Designing a small binder against Hda

A tyrosine sits on an exposed strand of Hda, the DnaA regulatory inactivator of Gammaproteobacteria, where a partner can reach both its ring and its backbone. That strand ran through the site occupied by an 84-residue minibinder. All structures and binding effects described here came from computation alone, with nothing measured.

Target sequence: MSEQLALGLGPDKFLTFDNFYVIGSNRLLVNQLGLQARGEGEQWVMVHGGAESGRSHLLQASCQAAAAAGRVASYLPLKEMGAYSPADVLAGAESLDLLCLDDVDLAMGRADWEEALFHLYNRAILSGTALLLSSLRPAGSLDCGLPDLRSRLASFSVYQLHALSDEERLRALIFRAEGLGMELTAEVADYLYHRAARNLAALFEILEQLDRESLRHQRALTKPFVKSVMGW

Starting binder: MSEKFRKLVERHLEALRKRARELAEEYRASGRSPSSSGSPRLIAPVEFYYPTDDGVLIIILVLVETADGPRVKVFEYEVDSDDQ

Here is the predicted structure of the unmutated complex.
Amino acid sequence: MSEQLALGLGPDKFLTFDNFYVIGSNRLLVNQLGLQARGEGEQWVMVHGGAESGRSHLLQASCQAAAAAGRVASYLPLKEMGAYSPADVLAGAESLDLLCLDDVDLAMGRADWEEALFHLYNRAILSGTALLLSSLRPAGSLDCGLPDLRSRLASFSVYQLHALSDEERLRALIFRAEGLGMELTAEVADYLYHRAARNLAALFEILEQLDRESLRHQRALTKPFVKSVMGW
Amino acid sequence: MSEKFRKLVERHLEALRKRARELAEEYRASGRSPSSSGSPRLIAPVEFYYPTDDGVLIIILVLVETADGPRVKVFEYEVDSDDQ
Repeated sequence: MSEQLALGLGPDKFLTFDNFYVIGSNRLLVNQLGLQARGEGEQWVMVHGGAESGRSHLLQASCQAAAAAGRVASYLPLKEMGAYSPADVLAGAESLDLLCLDDVDLAMGRADWEEALFHLYNRAILSGTALLLSSLRPAGSLDCGLPDLRSRLASFSVYQLHALSDEERLRALIFRAEGLGMELTAEVADYLYHRAARNLAALFEILEQLDRESLRHQRALTKPFVKSVMGW
Repeated sequence: MSEKFRKLVERHLEALRKRARELAEEYRASGRSPSSSGSPRLIAPVEFYYPTDDGVLIIILVLVETADGPRVKVFEYEVDSDDQ
């Protein structure tokens, strides 16, 4: 297995708006993110939603869309960056056209991070850098201790990313398979969904494995084939 | 690629190298090594997206735990407009 495949990296793994399954309740949000990415929308946007609602997908899709529109962008996941100095993480970020910060609720209650984010906001005002933040909870519910930062977060346009129902998750799985050039019947999709504990991220990894194995063995995606590939 | 963008990427790369040295010291002081399972673990993927004439340049900086200790890796991809 190549190193980049073992790390879950590679061109097949890039997250775009084109491969994000949009339900009606999320359509406004996705449209607004597209506008922001092109520099035609709001400068300050926050997306909140539960785990596995697709926030990281949307932030990465926004970065890709910004670059496709001639703008420079970066995606910074705060789940792991919390062990770093915020100065090291955020310095020079105002040179970007779009900065996407994932899981900013993890920086709340930490004085050094809150101060650095406040100063980043001020630098972004001067530079024109757009900010896209994600969190589990809406801005007003964040445990922000610094009043100056709390005031700035209150100025963000806040959108909820609505979770998919089981039926919608099955449709999302079929949608992703179509984007990979695979034909996935509803019967096989339902089989996969229930065997993989209804976890879309795991299902997408399984789809990519099935895509490679289907091509290698020149086999259709049937339940027997899936069982043989996955050892189920 | 602009000078500002290159310097931003280099700043993050240095931050990851600093973190890798800190982790290596922690492992040495504790006598503990990361698992040697052969499946490297991503610690801090940072992504940069830069427009090119024909598409998008994507730079991914990672700190990974490997059997030989923490390592900083850089992956670069150029994605054509047709592949989006």

The binder's first strand paired with the target's Ala73 and that tyrosine, Tyr75. Its first helix lay along target residues Tyr84 to Leu96, while its other strands covered target Leu7, Phe14 and Ala67. A script mutated the binder, building each variant on the best design so far, called the template.

In the presence of leucine 42 to tryptophan, valine 56 to isoleucine and phenylalanine 75 to tryptophan, predicted binding appeared unaffected. Both tryptophans reached the target's Glu3, and Ile56 added target Gln64, but the binder's Val64 and Tyr77 lost contacts nearby. Extra bulk may simply have traded one contact for another, and the template stayed.

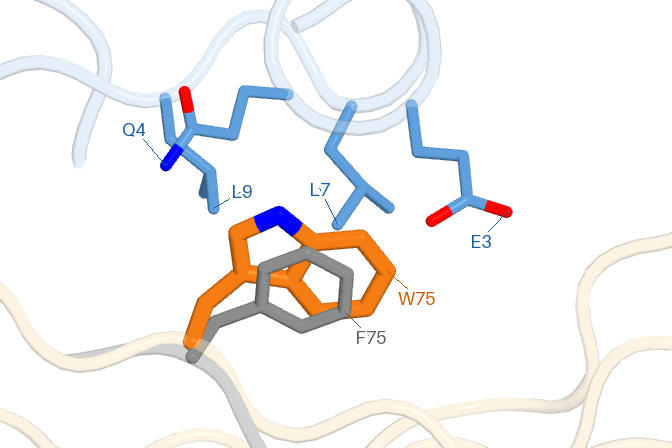
Phenylalanine 75 to tryptophan beside target Glu3, Gln4, Leu7 and Leu9, with the old side chain gray, the new one orange and target residues blue. Throughout, dashed lines are the polar contacts of just the one model drawn; the description keeps to bonds found in a majority of the models.

Following histidine 12 to tyrosine and tyrosine 77 to phenylalanine, the complex showed improved predicted binding. Tyr12 kept histidine's hydrogen bond to the backbone of target Val89, and also packed against that residue and Leu76. Phe77 gave up a hydrogen bond to target Gln4 but added Leu9. Either could have helped by burying more nonpolar surface, and both entered the template.

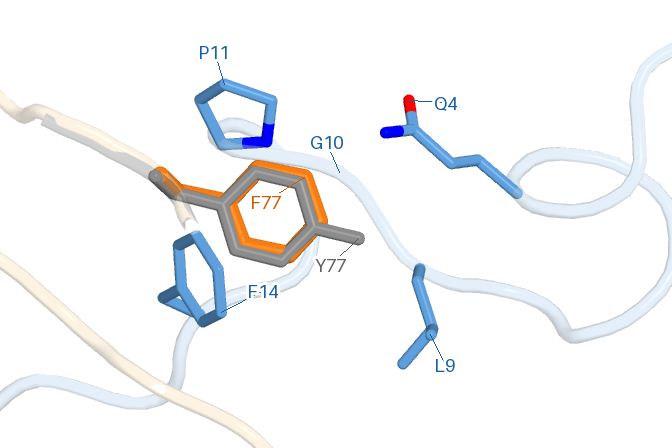
Tyrosine 77 to phenylalanine among target Gln4, Leu9, Gly10, Pro11 and Phe14.

In comparison to the template, the binder carrying leucine 42 to lysine, tyrosine 49 to glutamate and isoleucine 60 to serine showed a large loss of predicted affinity. It could no longer be placed reliably on Hda and was dropped. The original side chains had covered target Leu7, Cys63 and Phe14, respectively, so charged and polar replacements probably suited these nonpolar spots poorly.

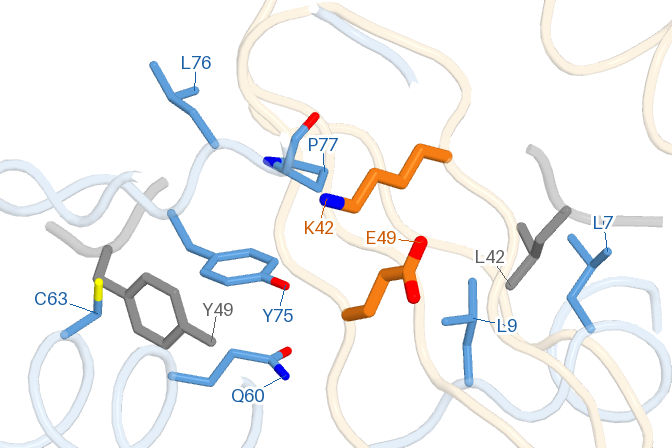
Tyrosine 49 to glutamate and leucine 42 to lysine, laid onto the template's pose near target Leu7, Gln60, Cys63 and Tyr75.

With glutamate 47 to leucine and lysine 73 to arginine, modelled binding appeared unaffected, and neither was kept. Arg73 preserved the salt bridge to target Glu3. Leu47 retained the hydrogen bonds to target Ser74 and Tyr75, which came from the binder's backbone and needed no particular side chain.

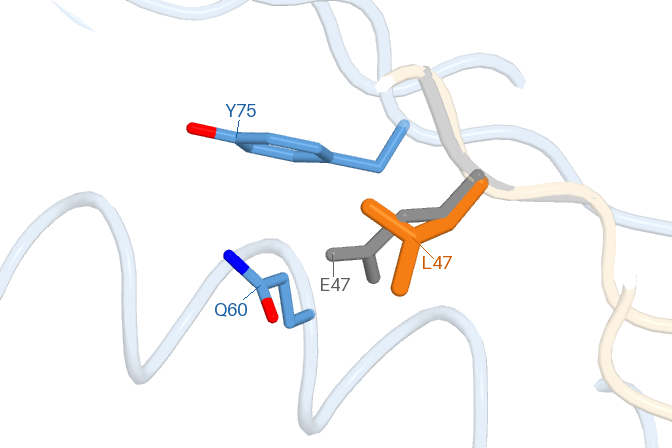
Glutamate 47 to leucine beside target Gln60 and Tyr75.

Following glutamate 47 to leucine together with isoleucine 60 to valine, predicted binding was unchanged. The strands stayed paired, and Val60 touched target Leu9 as well as Phe14, although binder Val79 lost its contact with Phe14. A slightly smaller hydrophobic residue seemed acceptable here, and the template stood.

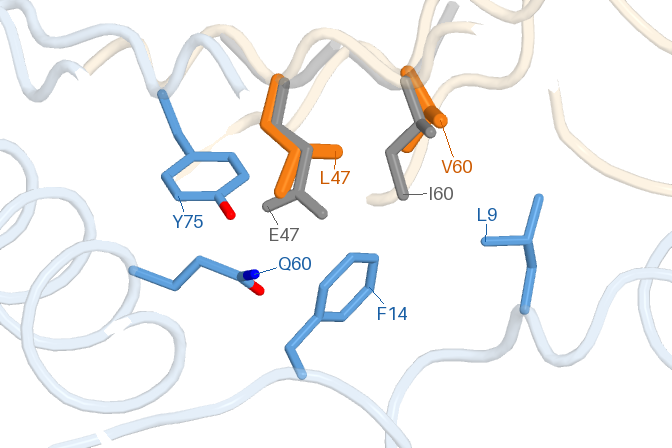
Glutamate 47 to leucine and isoleucine 60 to valine with target Leu9, Phe14, Gln60 and Tyr75.

Against the template, the binder carrying isoleucine 43 to leucine, proline 51 to methionine and glycine 55 to leucine lost a great deal of predicted affinity and was discarded. Pro51 had nestled against target Gly70, Arg71 and Val72, whereas Met51 lay on Ala67 and Ala68, and the whole binder shifted. Positions 43 and 55 had little or no contact with Hda, though replacing a flexible loop glycine could also have strained the fold.

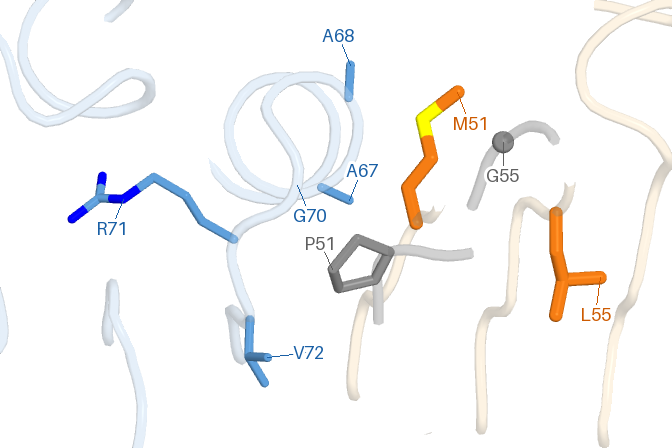
Proline 51 to methionine and glycine 55 to leucine near target Ala67, Ala68, Gly70, Arg71 and Val72.

In the presence of phenylalanine 5 to tyrosine and valine 56 to alanine, computed binding appeared unaffected. Tyr5 stayed on target Val72 and hydrogen-bonded to the backbone of Ser95, while Ala56 largely let go of target Ala67 and Ala68. Binder Tyr12 also switched from target Val89 to Ser74. Gains and losses may have cancelled, and the template remained.

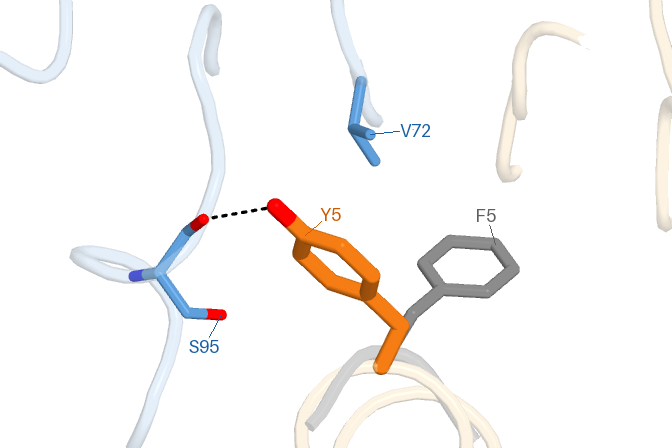
Phenylalanine 5 to tyrosine beside target Val72 and Ser95.

After arginine 11 to histidine, alanine 44 to leucine and glutamate 47 to methionine, the complex showed unchanged predicted binding. His11 hydrogen-bonded to the backbone of target Asp88 in place of Ala91, and Leu44 stayed against target Glu80. Met47 reached target Phe14 while preserving the strand pairing. None was carried forward.

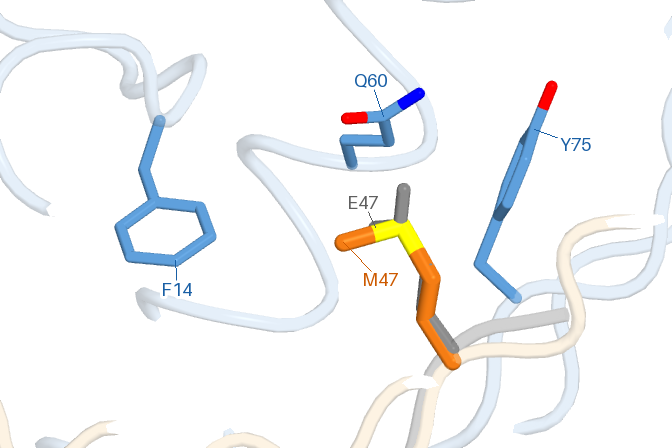
Glutamate 47 to methionine with target Phe14, Gln60 and Tyr75.

Compared with the template, the binder carrying phenylalanine 5 to tryptophan and isoleucine 60 to valine showed a loss of predicted affinity and was set aside. Trp5 still touched target Val72 and Val60 still touched target Phe14, so the contacts did not explain it. Because Val60 had been tolerated earlier, the bulky tryptophan was the likelier cause.

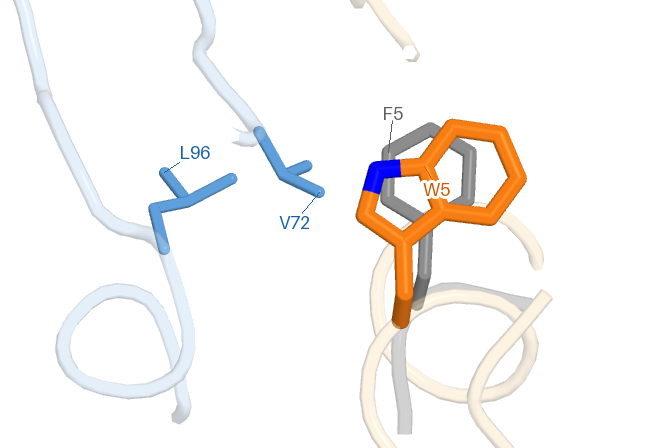
Phenylalanine 5 to tryptophan near target Val72 and Leu96.

With isoleucine 43 to glutamine, alanine 44 to isoleucine and tyrosine 49 to arginine, predicted binding appeared diminished, and the template stayed. Gln43 packed against target Glu80, and residue 44 moved from there to Tyr75 and Pro77. Arg49 kept its backbone bond to target Ala73 and reached Phe14 and Ala67, but no longer packed against Ala73. Its charge may have suited this largely nonpolar patch less than a ring did. Binder Tyr12 also lost its hydrogen bond to target Val89.

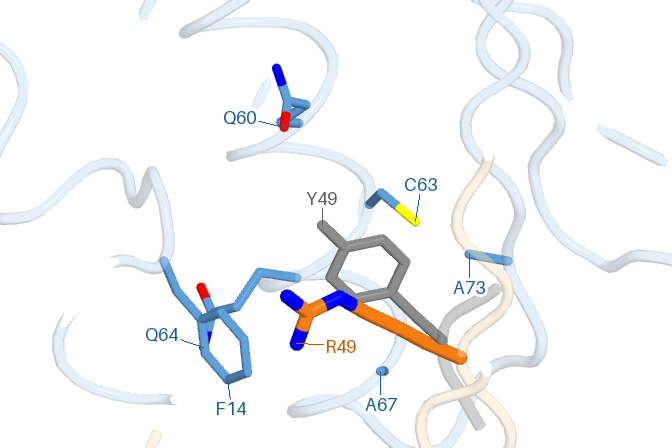
Tyrosine 49 to arginine among target Phe14, Gln60, Cys63, Gln64, Ala67 and Ala73.

Following arginine 41 to isoleucine, proline 51 to aspartate and phenylalanine 77 to methionine, predicted binding was severely impaired, and the variant was dropped. Residue 41 made no lasting contact in either form. Asp51 kept only target Gly70, losing Arg71 and Val72, and Met77 lost target Gly10 and Pro11. Both rings had perhaps supplied a close fit that their replacements could not.

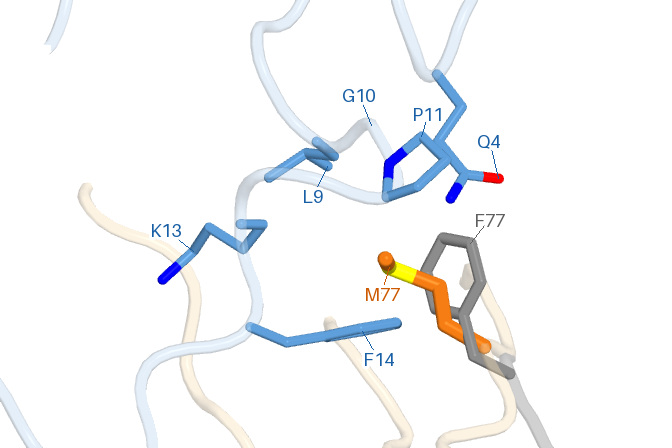
Phenylalanine 77 to methionine near target Gln4, Leu9, Gly10, Pro11 and Phe14.

Relative to the template, the binder carrying isoleucine 43 to leucine, proline 45 to histidine and arginine 71 to glutamate showed a gain in predicted affinity and became the new template. Pro45 had only grazed Hda. His45 packed against target Pro77 and hydrogen-bonded to Glu80 through both side chain and backbone, plausibly using the amide hydrogen that proline lacks. Leu43 remained peripheral, and Glu71 brought a like charge near target Glu3. Histidine offered the most visible explanation, but it was not tested alone.

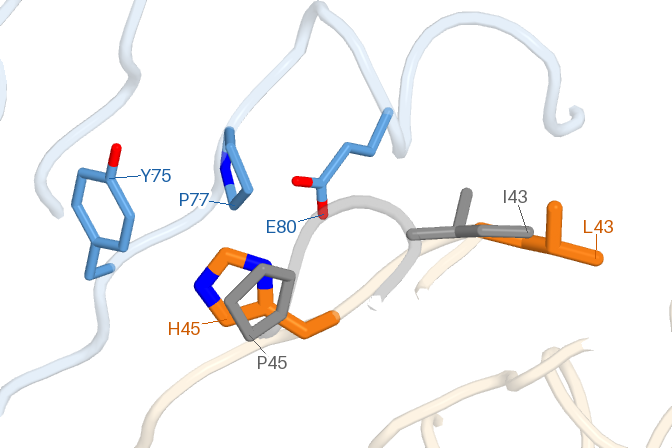
Proline 45 to histidine and isoleucine 43 to leucine beside target Tyr75, Pro77 and Glu80.

In the presence of alanine 15 to leucine and phenylalanine 48 to leucine, modelled binding appeared unaffected. Leu15 reached further than alanine, onto target Tyr84, Asp88 and Val89. However, Leu48 only brushed target Ser74, where the ring had packed, and binder Lys18 lost its salt bridge to target Asp88. Neither mutation was kept.

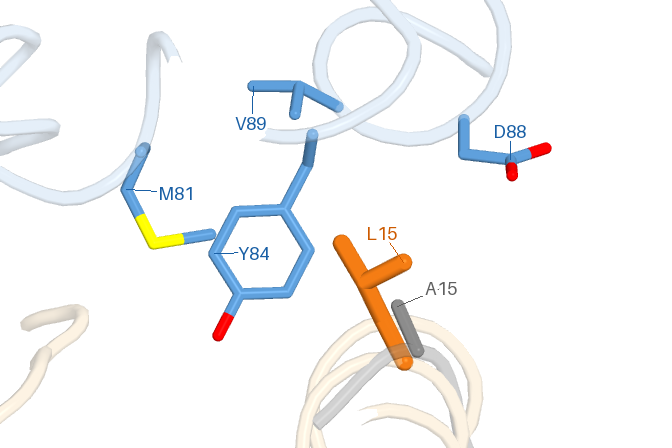
Alanine 15 to leucine near target Met81, Tyr84, Asp88 and Val89.

Following histidine 45 to glutamate and glutamate 47 to arginine, the complex showed unchanged predicted binding, so the template stood. Glu45 lost the hydrogen bonds to target Glu80, while Arg47 gained one to target Gln60. Either these offset each other, or the histidine's bonds mattered less than they had seemed to.

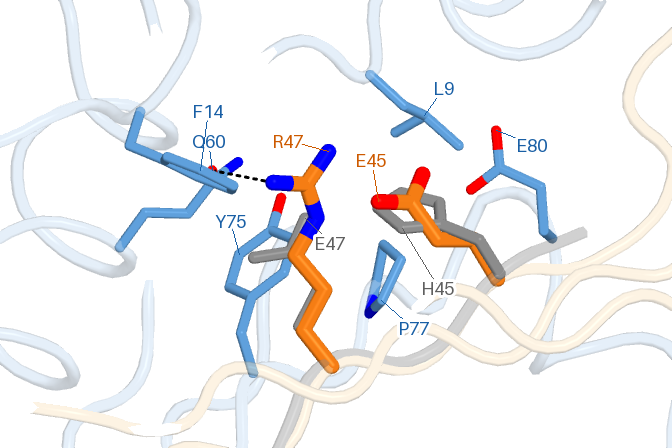
Glutamate 47 to arginine and histidine 45 to glutamate with target Gln60, Tyr75, Pro77 and Glu80.

In comparison to the template, the binder carrying alanine 15 to leucine, lysine 18 to arginine and glutamate 47 to leucine showed no change in predicted affinity and was not adopted. Leu15 again covered target Tyr84, Asp88 and Val89, and Leu47 preserved the strand pairing. This time Arg18 held the salt bridge to Asp88, suggesting that the extra packing at position 15 added little even with that bridge intact.

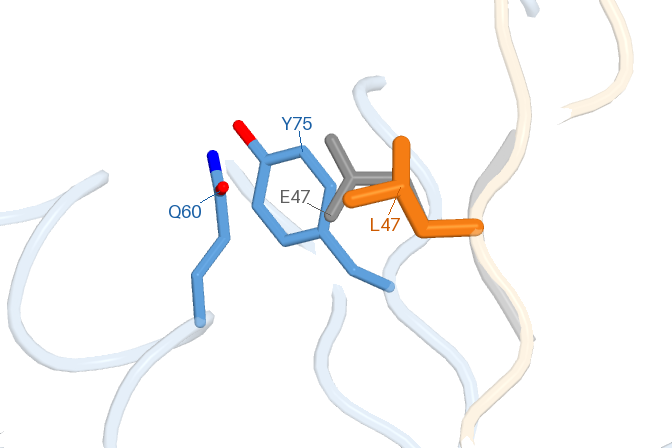
Glutamate 47 to leucine next to target Gln60 and Tyr75.

The best design overall therefore carried Tyr12, Leu43, His45, Glu71 and Phe77. Its interface was modelled with confidence, and its predicted binding was far better than the starting binder's.

Final binder: MSEKFRKLVERYLEALRKRARELAEEYRASGRSPSSSGSPRLLAHVEFYYPTDDGVLIIILVLVETADGPEVKVFEFEVDSDDQ

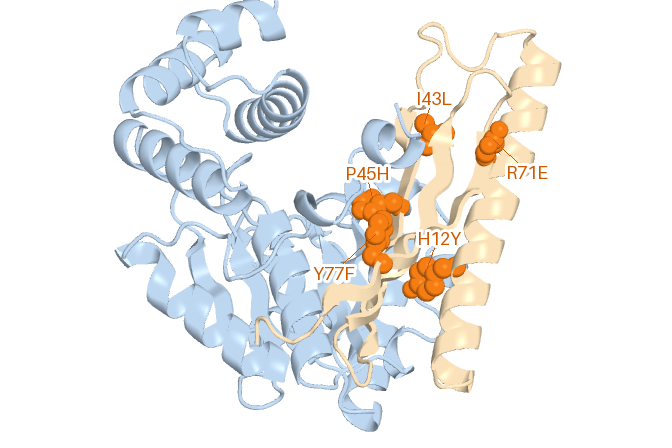
The final complex, with Hda pale blue, the binder pale orange and side chains that differ from the start as orange spheres.

The predictions favored a binder that paired its backbone with Hda's Ala73 and Tyr75 and surrounded that strand with well-fitting rings. On the binder, these were Tyr49 over target Cys63, Pro51 against target Gly70 to Val72, Tyr12 by target Leu76 and Val89, and Phe77 by target Gln4 and Phe14. Histidine 45 facing target Glu80 was compatible with the best result but not clearly essential. Position 47 accepted acidic, basic and nonpolar side chains, while lysine or arginine served at 18 and 73, opposite target Asp88 and Glu3.

The predictions argued against a charge at binder position 49, replacing Pro51, tryptophan at 5, and polar residues at 42 and 60, although each was tried only alongside other mutations. Simply adding bulk at 15, 42 or 75 brought no predicted gain.